Designing a minibinder for an arachnid tyrosyl-DNA phosphodiesterase 2-like protein

The target was a tyrosyl-DNA phosphodiesterase 2-like protein from Arachnida, possibly a single domain of it.

Target sequence: MFILTAHLESTAEFSDVRKEQLRKCFRNIAKIPQDVAVLFSGDLNLRDKELDEIGGIPGGIVDVWAEQGSRPEARYTWDMTRNDNLLWDSKFKPKCRFDRMYYRKSSSQDTQLRPTYFGLIGIERLLPHRCFPSDHWGLYAHFKLT

Starting minibinder: SPTLRLFFFFRSSSASILMIRLRLERTSDDSLSVSASLEAFVGAADDDAVFEIDVDGRKRRVRVRPGGELSVS

Folding the sequences together gives this model.
Amino acid sequence: MFILTAHLESTAEFSDVRKEQLRKCFRNIAKIPQDVAVLFSGDLNLRDKELDEIGGIPGGIVDVWAEQGSRPEARYTWDMTRNDNLLWDSKFKPKCRFDRMYYRKSSSQDTQLRPTYFGLIGIERLLPHRCFPSDHWGLYAHFKLT
Amino acid sequence: SPTLRLFFFFRSSSASILMIRLRLERTSDDSLSVSASLEAFVGAADDDAVFEIDVDGRKRRVRVRPGGELSVS
């Protein structure tokens, strides 16, 4: 299996750059032999509109969060209503699904990794300072080998 | 059947793309061996890329340093 991880450009101003970076990631996945499973996961800083503008998720790739039932408690990875690591001086507190996990299964019939769970991690405060590990939640997934 | 658990924390402030080949090989004793190699690196990283792999309670950590050194622990 291959693991691709990426940190894409972070602001609304750089939307065109981020979209081209994401296109490059999907092109790199397409070059990997179809009998090799691919997991693509990272802080993509991605908005659903930007994904639509590049033509959506390529065929044969799934969003693991969506495939595992689109659970609302695992949706937002950057959440100003729950994470106070950043000083946020506004009453409006945004929630964004910037961090994502995409999976292309192997075309091989002999061995399959099947997603069985998706969730968030790093949602507990660290001692002694009681801050979170990051201003983003981490991603967590289970796969079963069949 | 073995279960694979993956944990991702991203700590880089710079845009980067990493391609890591992960090999899972079943041994005769219901054990999985895990090996990893860095296949591609694009951009500049200012911190380590780390992900954790758990196969049937056997935890492995894959780390890629900013200079492209990969380790499994």

Every structure and change in binding described here was computed, not measured.

The first design combined Phe7→Glu, Phe8→Tyr and Phe10→Met in the binder, and predicted binding was weaker. The original rings lay against the target's Ile121 and Tyr140 (position 7), Ile3, Leu39, Ser41 and Met101 (position 8), and Ser41, Gly42 and Asp43 (position 10). Added charge or polarity may have suited the greasier surfaces poorly, but the variant could not be placed reliably.

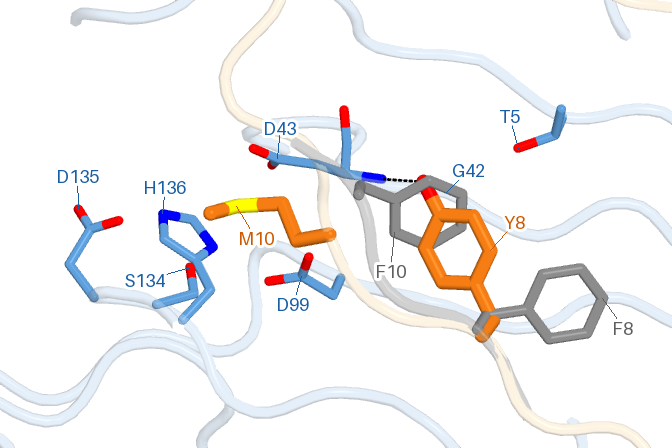
Phe8→Tyr and Phe10→Met near the target's Thr5, Gly42 and Asp43, with old side chains gray, new ones orange and target residues blue. Each close-up shows one of several predicted models, with close polar atoms joined by dashes; the text goes by what most predictions agree on, which may be fewer bonds.

Leu4→Ile, Leu18→Tyr and Phe51→Glu, again applied to the starting binder, made a much poorer predicted binder. These three strand residues had touched the target's Leu113, Thr5 and Ile3, respectively. Putting a charge beside that isoleucine was one plausible cost, though there was no trustworthy complex to inspect.

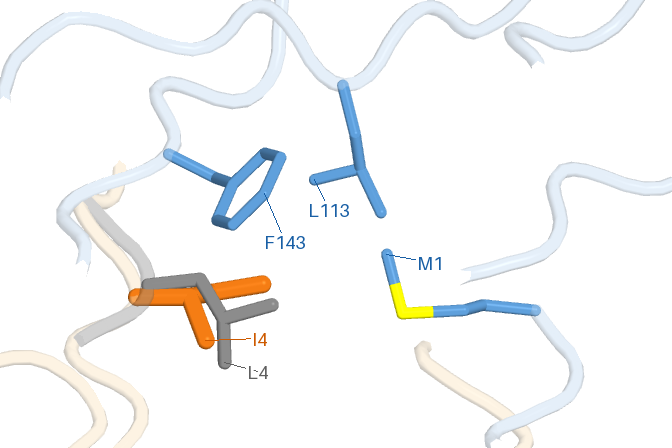
Leu4→Ile with the target's Met1, Leu113 and Phe143.

With Leu4→Asp, Phe8→Glu and Ser13→Ile, predicted affinity fell sharply. Binder Ser13 had only grazed the target's His7, but the other two replacements put acids where hydrophobic side chains had met the target's Leu113, Ile3 and Leu39. Burying carboxylates is costly, which may explain why no convincing binding arrangement emerged.

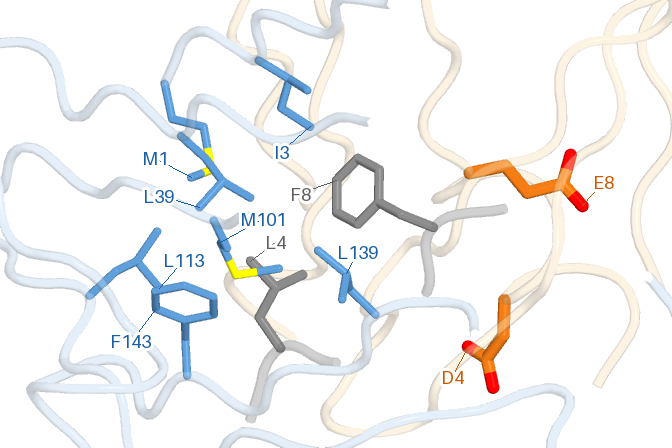
Phe8→Glu and Leu4→Asp, laid onto the earlier design's pose, near the target's Ile3, Leu39, Met101 and Leu113.

Ala15→Pro was predicted to improve binding, and this became the best design so far. Both residues rested against the target's Glu9, so no new contact explained the gain. Proline restricts the backbone and may have steadied the loop leading into the binder's second strand.

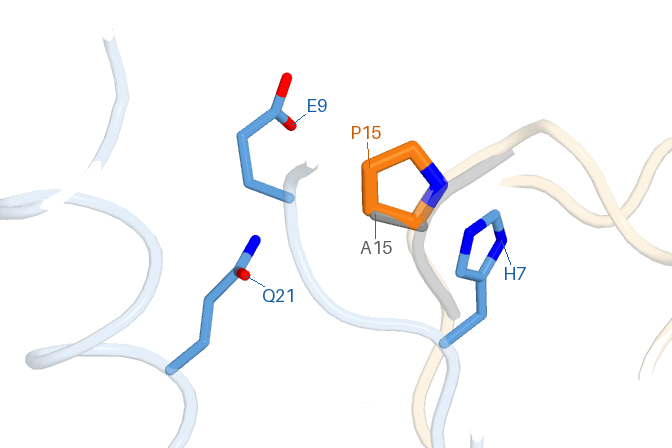
Ala15→Pro beside the target's His7, Glu9 and Gln21.

Adding Ser13→Ala, Arg21→Lys and Leu22→Ile to the proline design lowered predicted affinity. Binder Lys21 still met the target's Phe2, and Ile22 kept its backbone hydrogen bond to the target's Met1 but stopped packing against it. Farther away, binder Phe10 lost touch with the target's Asp43, Asp99 and Leu139. No single replacement could be blamed.

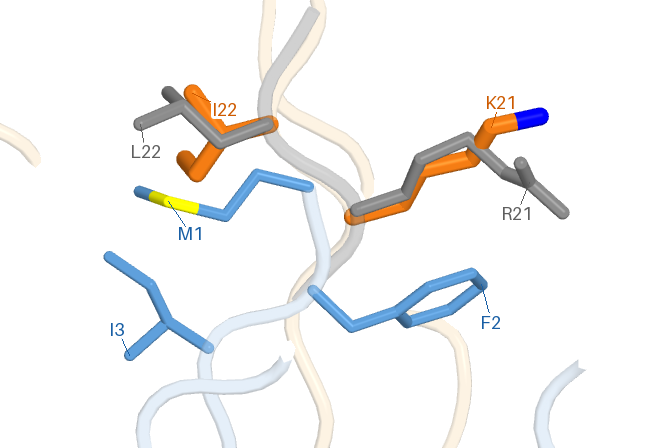
Leu22→Ile and Arg21→Lys with the target's Met1, Phe2 and Ile3.

Arg21→Val alone left predicted binding far weaker. Valine still touched the target's Phe2, but binder Glu39 lost that ring and binder Leu22 lost its packing on the target's Met1, while new contacts appeared elsewhere. Arginine's long, flat-tipped side chain may have organized this corner in a way valine could not.

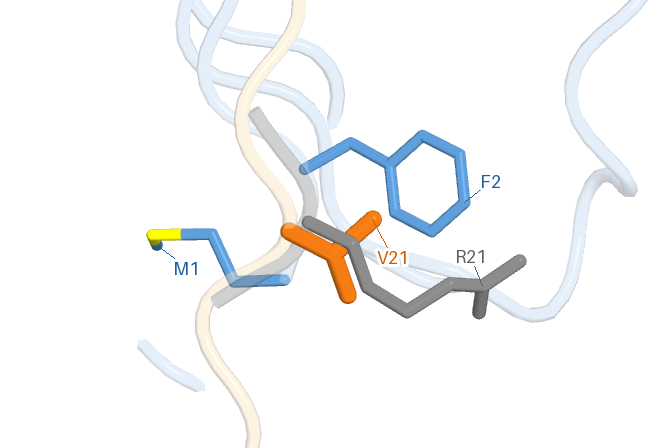
Arg21→Val beside the target's Met1 and Phe2.

Arg5→Asn, in the binder's first strand, was predicted to impair binding. Asparagine kept arginine's contacts with the target's Tyr140 and His142 and even added a hydrogen bond to the tyrosine. The contacts did not explain the loss, and an extra hydrogen bond was evidently no guarantee of progress.

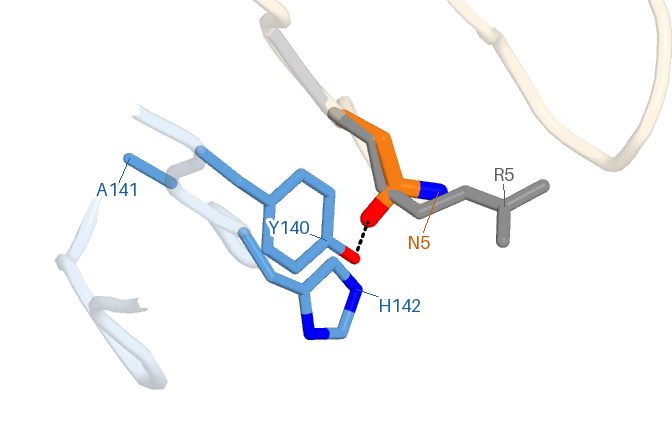
Arg5→Asn with the target's Tyr140, Ala141 and His142.

Combining Arg5→Asn with Arg11→Ser and Ser16→Asn gave a poorer predicted binder than the proline design. Binder Asn5 behaved as before, Ser11 gave up a marginal contact with the target's Pro133, and Asn16 preserved the backbone pairing with the target's His7. Neither addition supplied a new interaction.

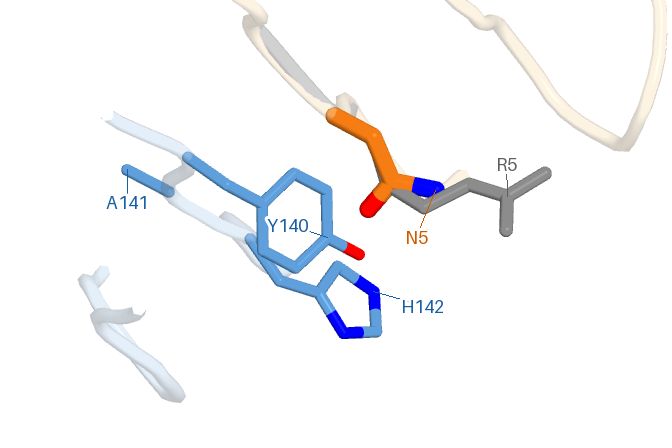
Arg5→Asn near the target's Tyr140 and His142.

Predicted affinity fell with Ser1→Gln, Phe10→Gln and Arg21→Leu. Binder positions 1 and 21 still reached the target's Lys144 and Phe2. Phe10, however, had spanned the target's Ser41, Gly42, Asp43, Asp99 and Leu139, and glutamine retained only Asp43. Losing that broad ring probably contributed, as losing Arg21 may have.

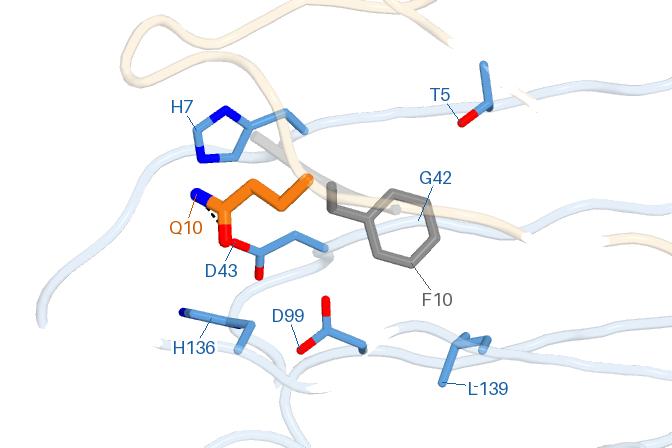
Phe10→Gln among the target's Gly42, Asp43, Asp99 and Leu139.

Met19→Asp caused a large drop in predicted affinity and left the binder's placement uncertain. From the second strand, methionine had reached the target's Phe2, Leu4 and Ile32. A short, charged side chain was probably a bad match for this hydrophobic patch, and aspartate also tends to disfavor strands.

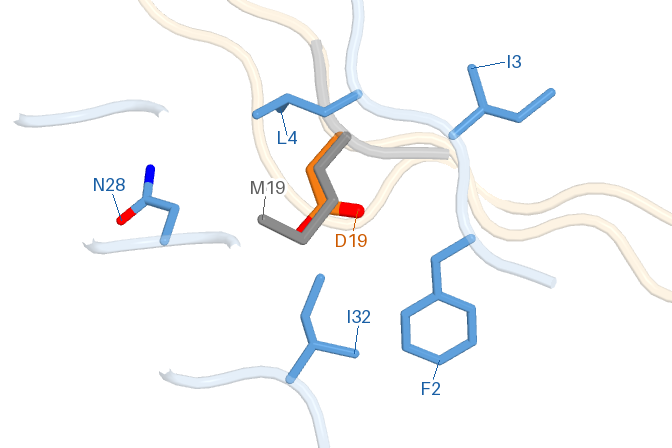
Met19→Asp near the target's Phe2, Leu4, Asn28 and Ile32.

Leu6→Lys, Ile20→Pro and Leu22→Phe were together predicted to impair binding severely, with no dependable model of the complex. All three original residues made backbone hydrogen bonds, to the target's Ala141, Ile3 and Met1, respectively. Proline lacks the amide hydrogen for such pairing, and lysine would have brought charge to the target's Leu39 and Phe143. Either could have been damaging.

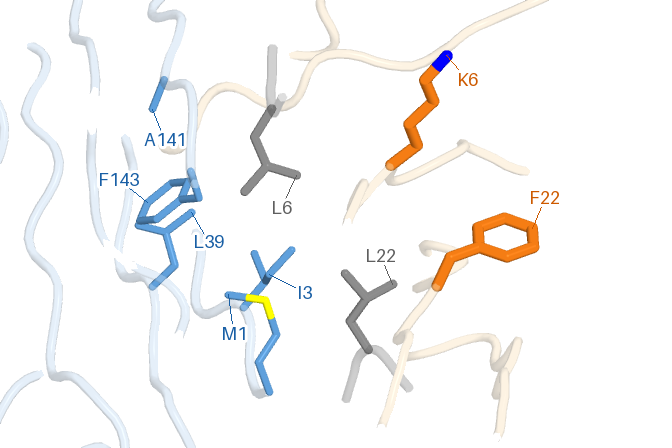
Leu6→Lys and Leu22→Phe, laid onto the earlier design's pose, near the target's Met1, Ile3, Leu39 and Phe143.

For Leu6→Ile, Phe8→Leu and Phe10→Arg, predicted binding was weaker. Binder Ile6 kept leucine's contacts, but Leu8 no longer reached the target's Ile3, Leu39 or Met101. Binder Arg10 formed salt bridges with the target's Asp43 and Asp135 and a hydrogen bond to its His7. These apparently did not make up for the lost aromatic packing.

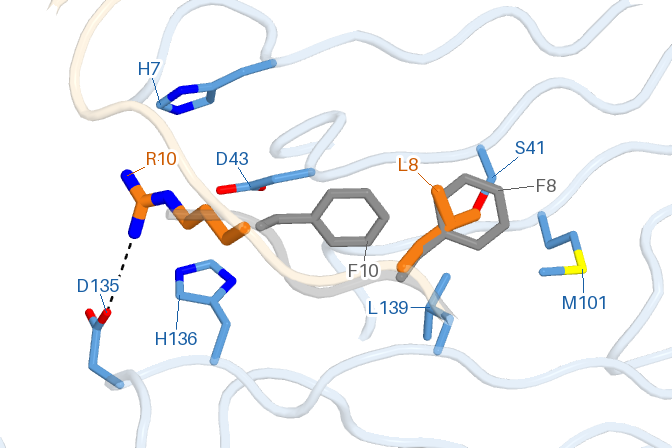
Phe8→Leu and Phe10→Arg with the target's His7, Ser41, Asp43, Met101 and Asp135.

Arg5→Asn, Ser16→His and Ile20→Val produced a much better predicted binder, which became the best design so far. Binder Asn5 again hydrogen-bonded to the target's Tyr140, while His16 and Val20 kept their backbone pairing with the target's His7 and Ile3. Binder Phe10 gained a backbone hydrogen bond to the target's Ser134, and binder Ser13 settled against His7. Since Asn5 alone had been unfavorable, the gain presumably depended on one or both of its companions.

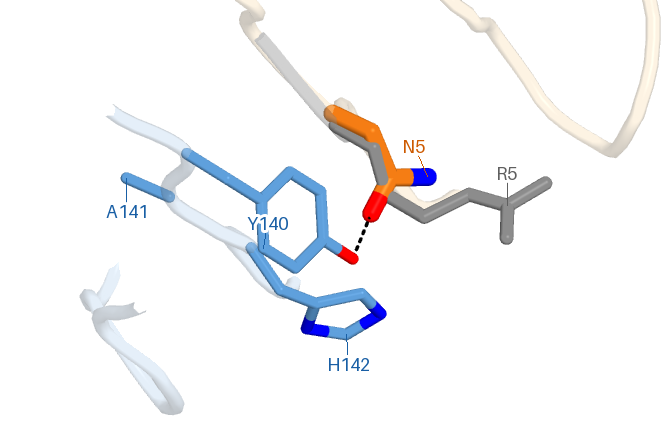
Arg5→Asn alongside the target's Tyr140, Ala141 and His142.

On this new background, Thr3→Ser left predicted affinity essentially unchanged and was not kept. Both side chains touched the target's His142, and despite small shifts in other contacts, threonine's methyl group seemed dispensable.

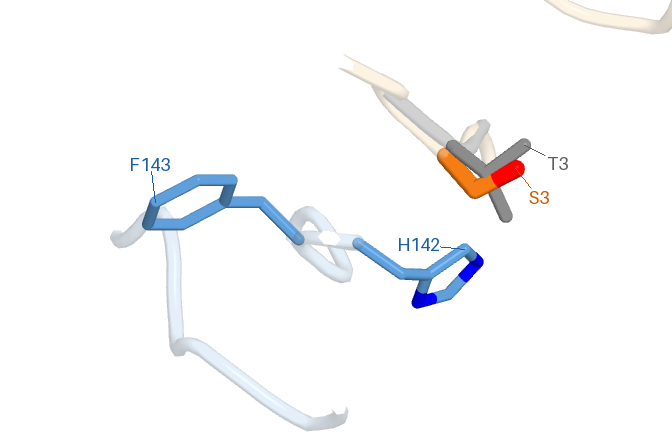
Thr3→Ser beside the target's His142 and Phe143.

Phe9→Tyr, Phe10→Tyr and Ser14→Val, all in one binder loop, greatly weakened predicted binding. Binder Tyr9 left the target's Ile121 for a hydrogen bond to its Pro133 backbone, and Val14 made a backbone hydrogen bond to the target's His7. Tyr10 lost all of phenylalanine's steady contacts. Its hydroxyl may not have fitted, or its neighbors may have shifted the loop.

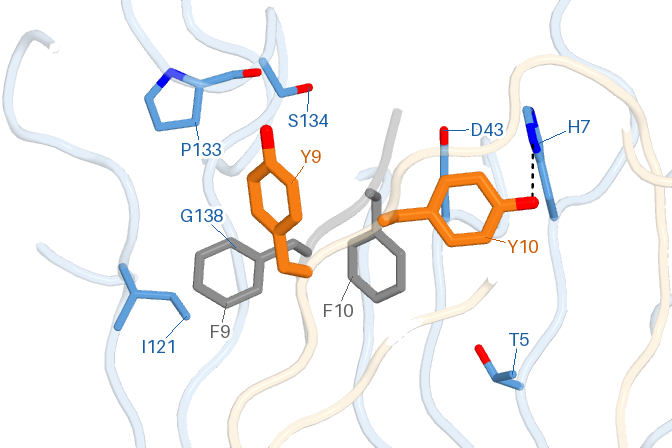
Phe10→Tyr and Phe9→Tyr near the target's Asp43, Ile121, Pro133 and Ser134.

With Phe10→Pro alone, predicted affinity was lower. Proline touched the target's His136, Trp137 and Gly138, abandoning the site around Ser41, Asp43 and Leu139 and the hydrogen bond to Ser134. This isolated replacement supported the idea that phenylalanine's reach, and perhaps its backbone amide, mattered.

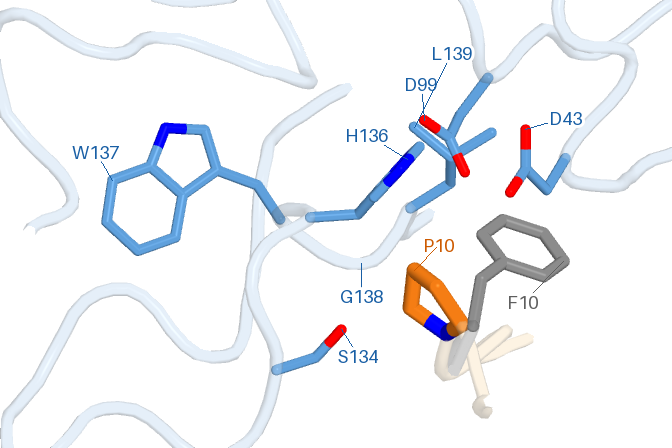
Phe10→Pro among the target's Asp43, Ser134, His136, Trp137 and Gly138.

Leu6→Val, Met19→Ile and Val50→Ser raised predicted affinity, giving a new best design so far. Binder Val6 kept the target's Leu39 and regained its Phe143, which Leu6 had by then stopped touching. Binder Ile19 shifted from the target's Phe2 and Ile32 to its Leu4 and Asn28, while position 50 had no lasting target contact either way. Valine and isoleucine favor strands and may have firmed up the pairing, though their effects were not separated.

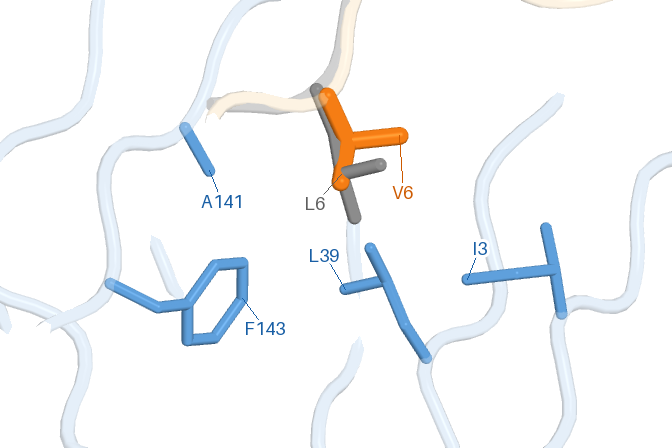
Leu6→Val with the target's Ile3, Leu39, Ala141 and Phe143.

Leu18→Val, Glu39→Ala and Ser71→Val made no real difference to predicted binding and were not carried forward. Binder Val18 lost packing on the target's Thr5 but kept the backbone bond, Ala39 still touched the target's Phe2, and position 71 stayed clear of the interface. New contacts from binder Leu4 and Ile17 may have offset the losses.

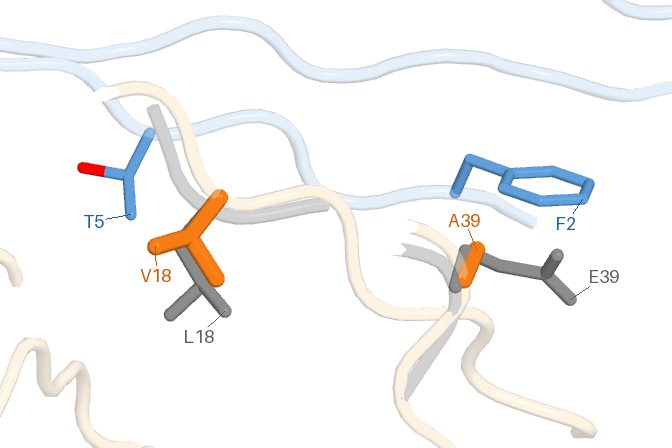
Leu18→Val and Glu39→Ala near the target's Phe2 and Thr5.

The best design overall carried Arg5→Asn, Leu6→Val, Ala15→Pro, Ser16→His, Met19→Ile, Ile20→Val and Val50→Ser. Its predicted binding was far stronger than that of the starting binder, and its interface was modelled with confidence.

Final minibinder: SPTLNVFFFFRSSSPHILIVRLRLERTSDDSLSVSASLEAFVGAADDDASFEIDVDGRKRRVRVRPGGELSVS

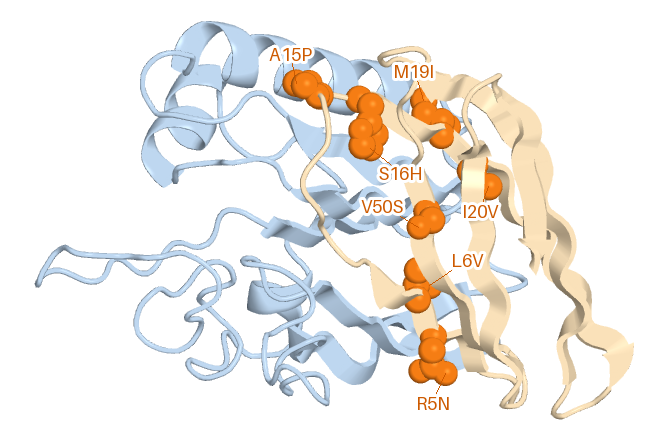
The final complex, with the target pale blue, the binder pale orange and side chains that differ from the start as orange spheres.

For this target, the predictions favor two binder strands paired with its backbone: positions 4, 6 and 8 with the target's Phe143, Ala141 and Leu139, and positions 16, 18, 20 and 22 with its His7, Thr5, Ile3 and Met1. They favor phenylalanine at binder position 8, against the target's Ile3, Leu39 and Met101, and at 10, beside its Ser41 to Asp43. Compact hydrophobic side chains suit binder positions 6, 19 and 20, proline suits the loop at 15, and arginine is the preferred residue at 21, beside the target's Phe2. Histidine at 16 belonged to the most successful combination, while positions 3, 18 and 39 appeared to tolerate smaller residues.

The predictions argue against an acid at binder position 19 and, less directly, against charge at 4, 6, 7, 8 and 51, proline within the paired strands, and trading aromatic packing for hydrogen bonds or salt bridges.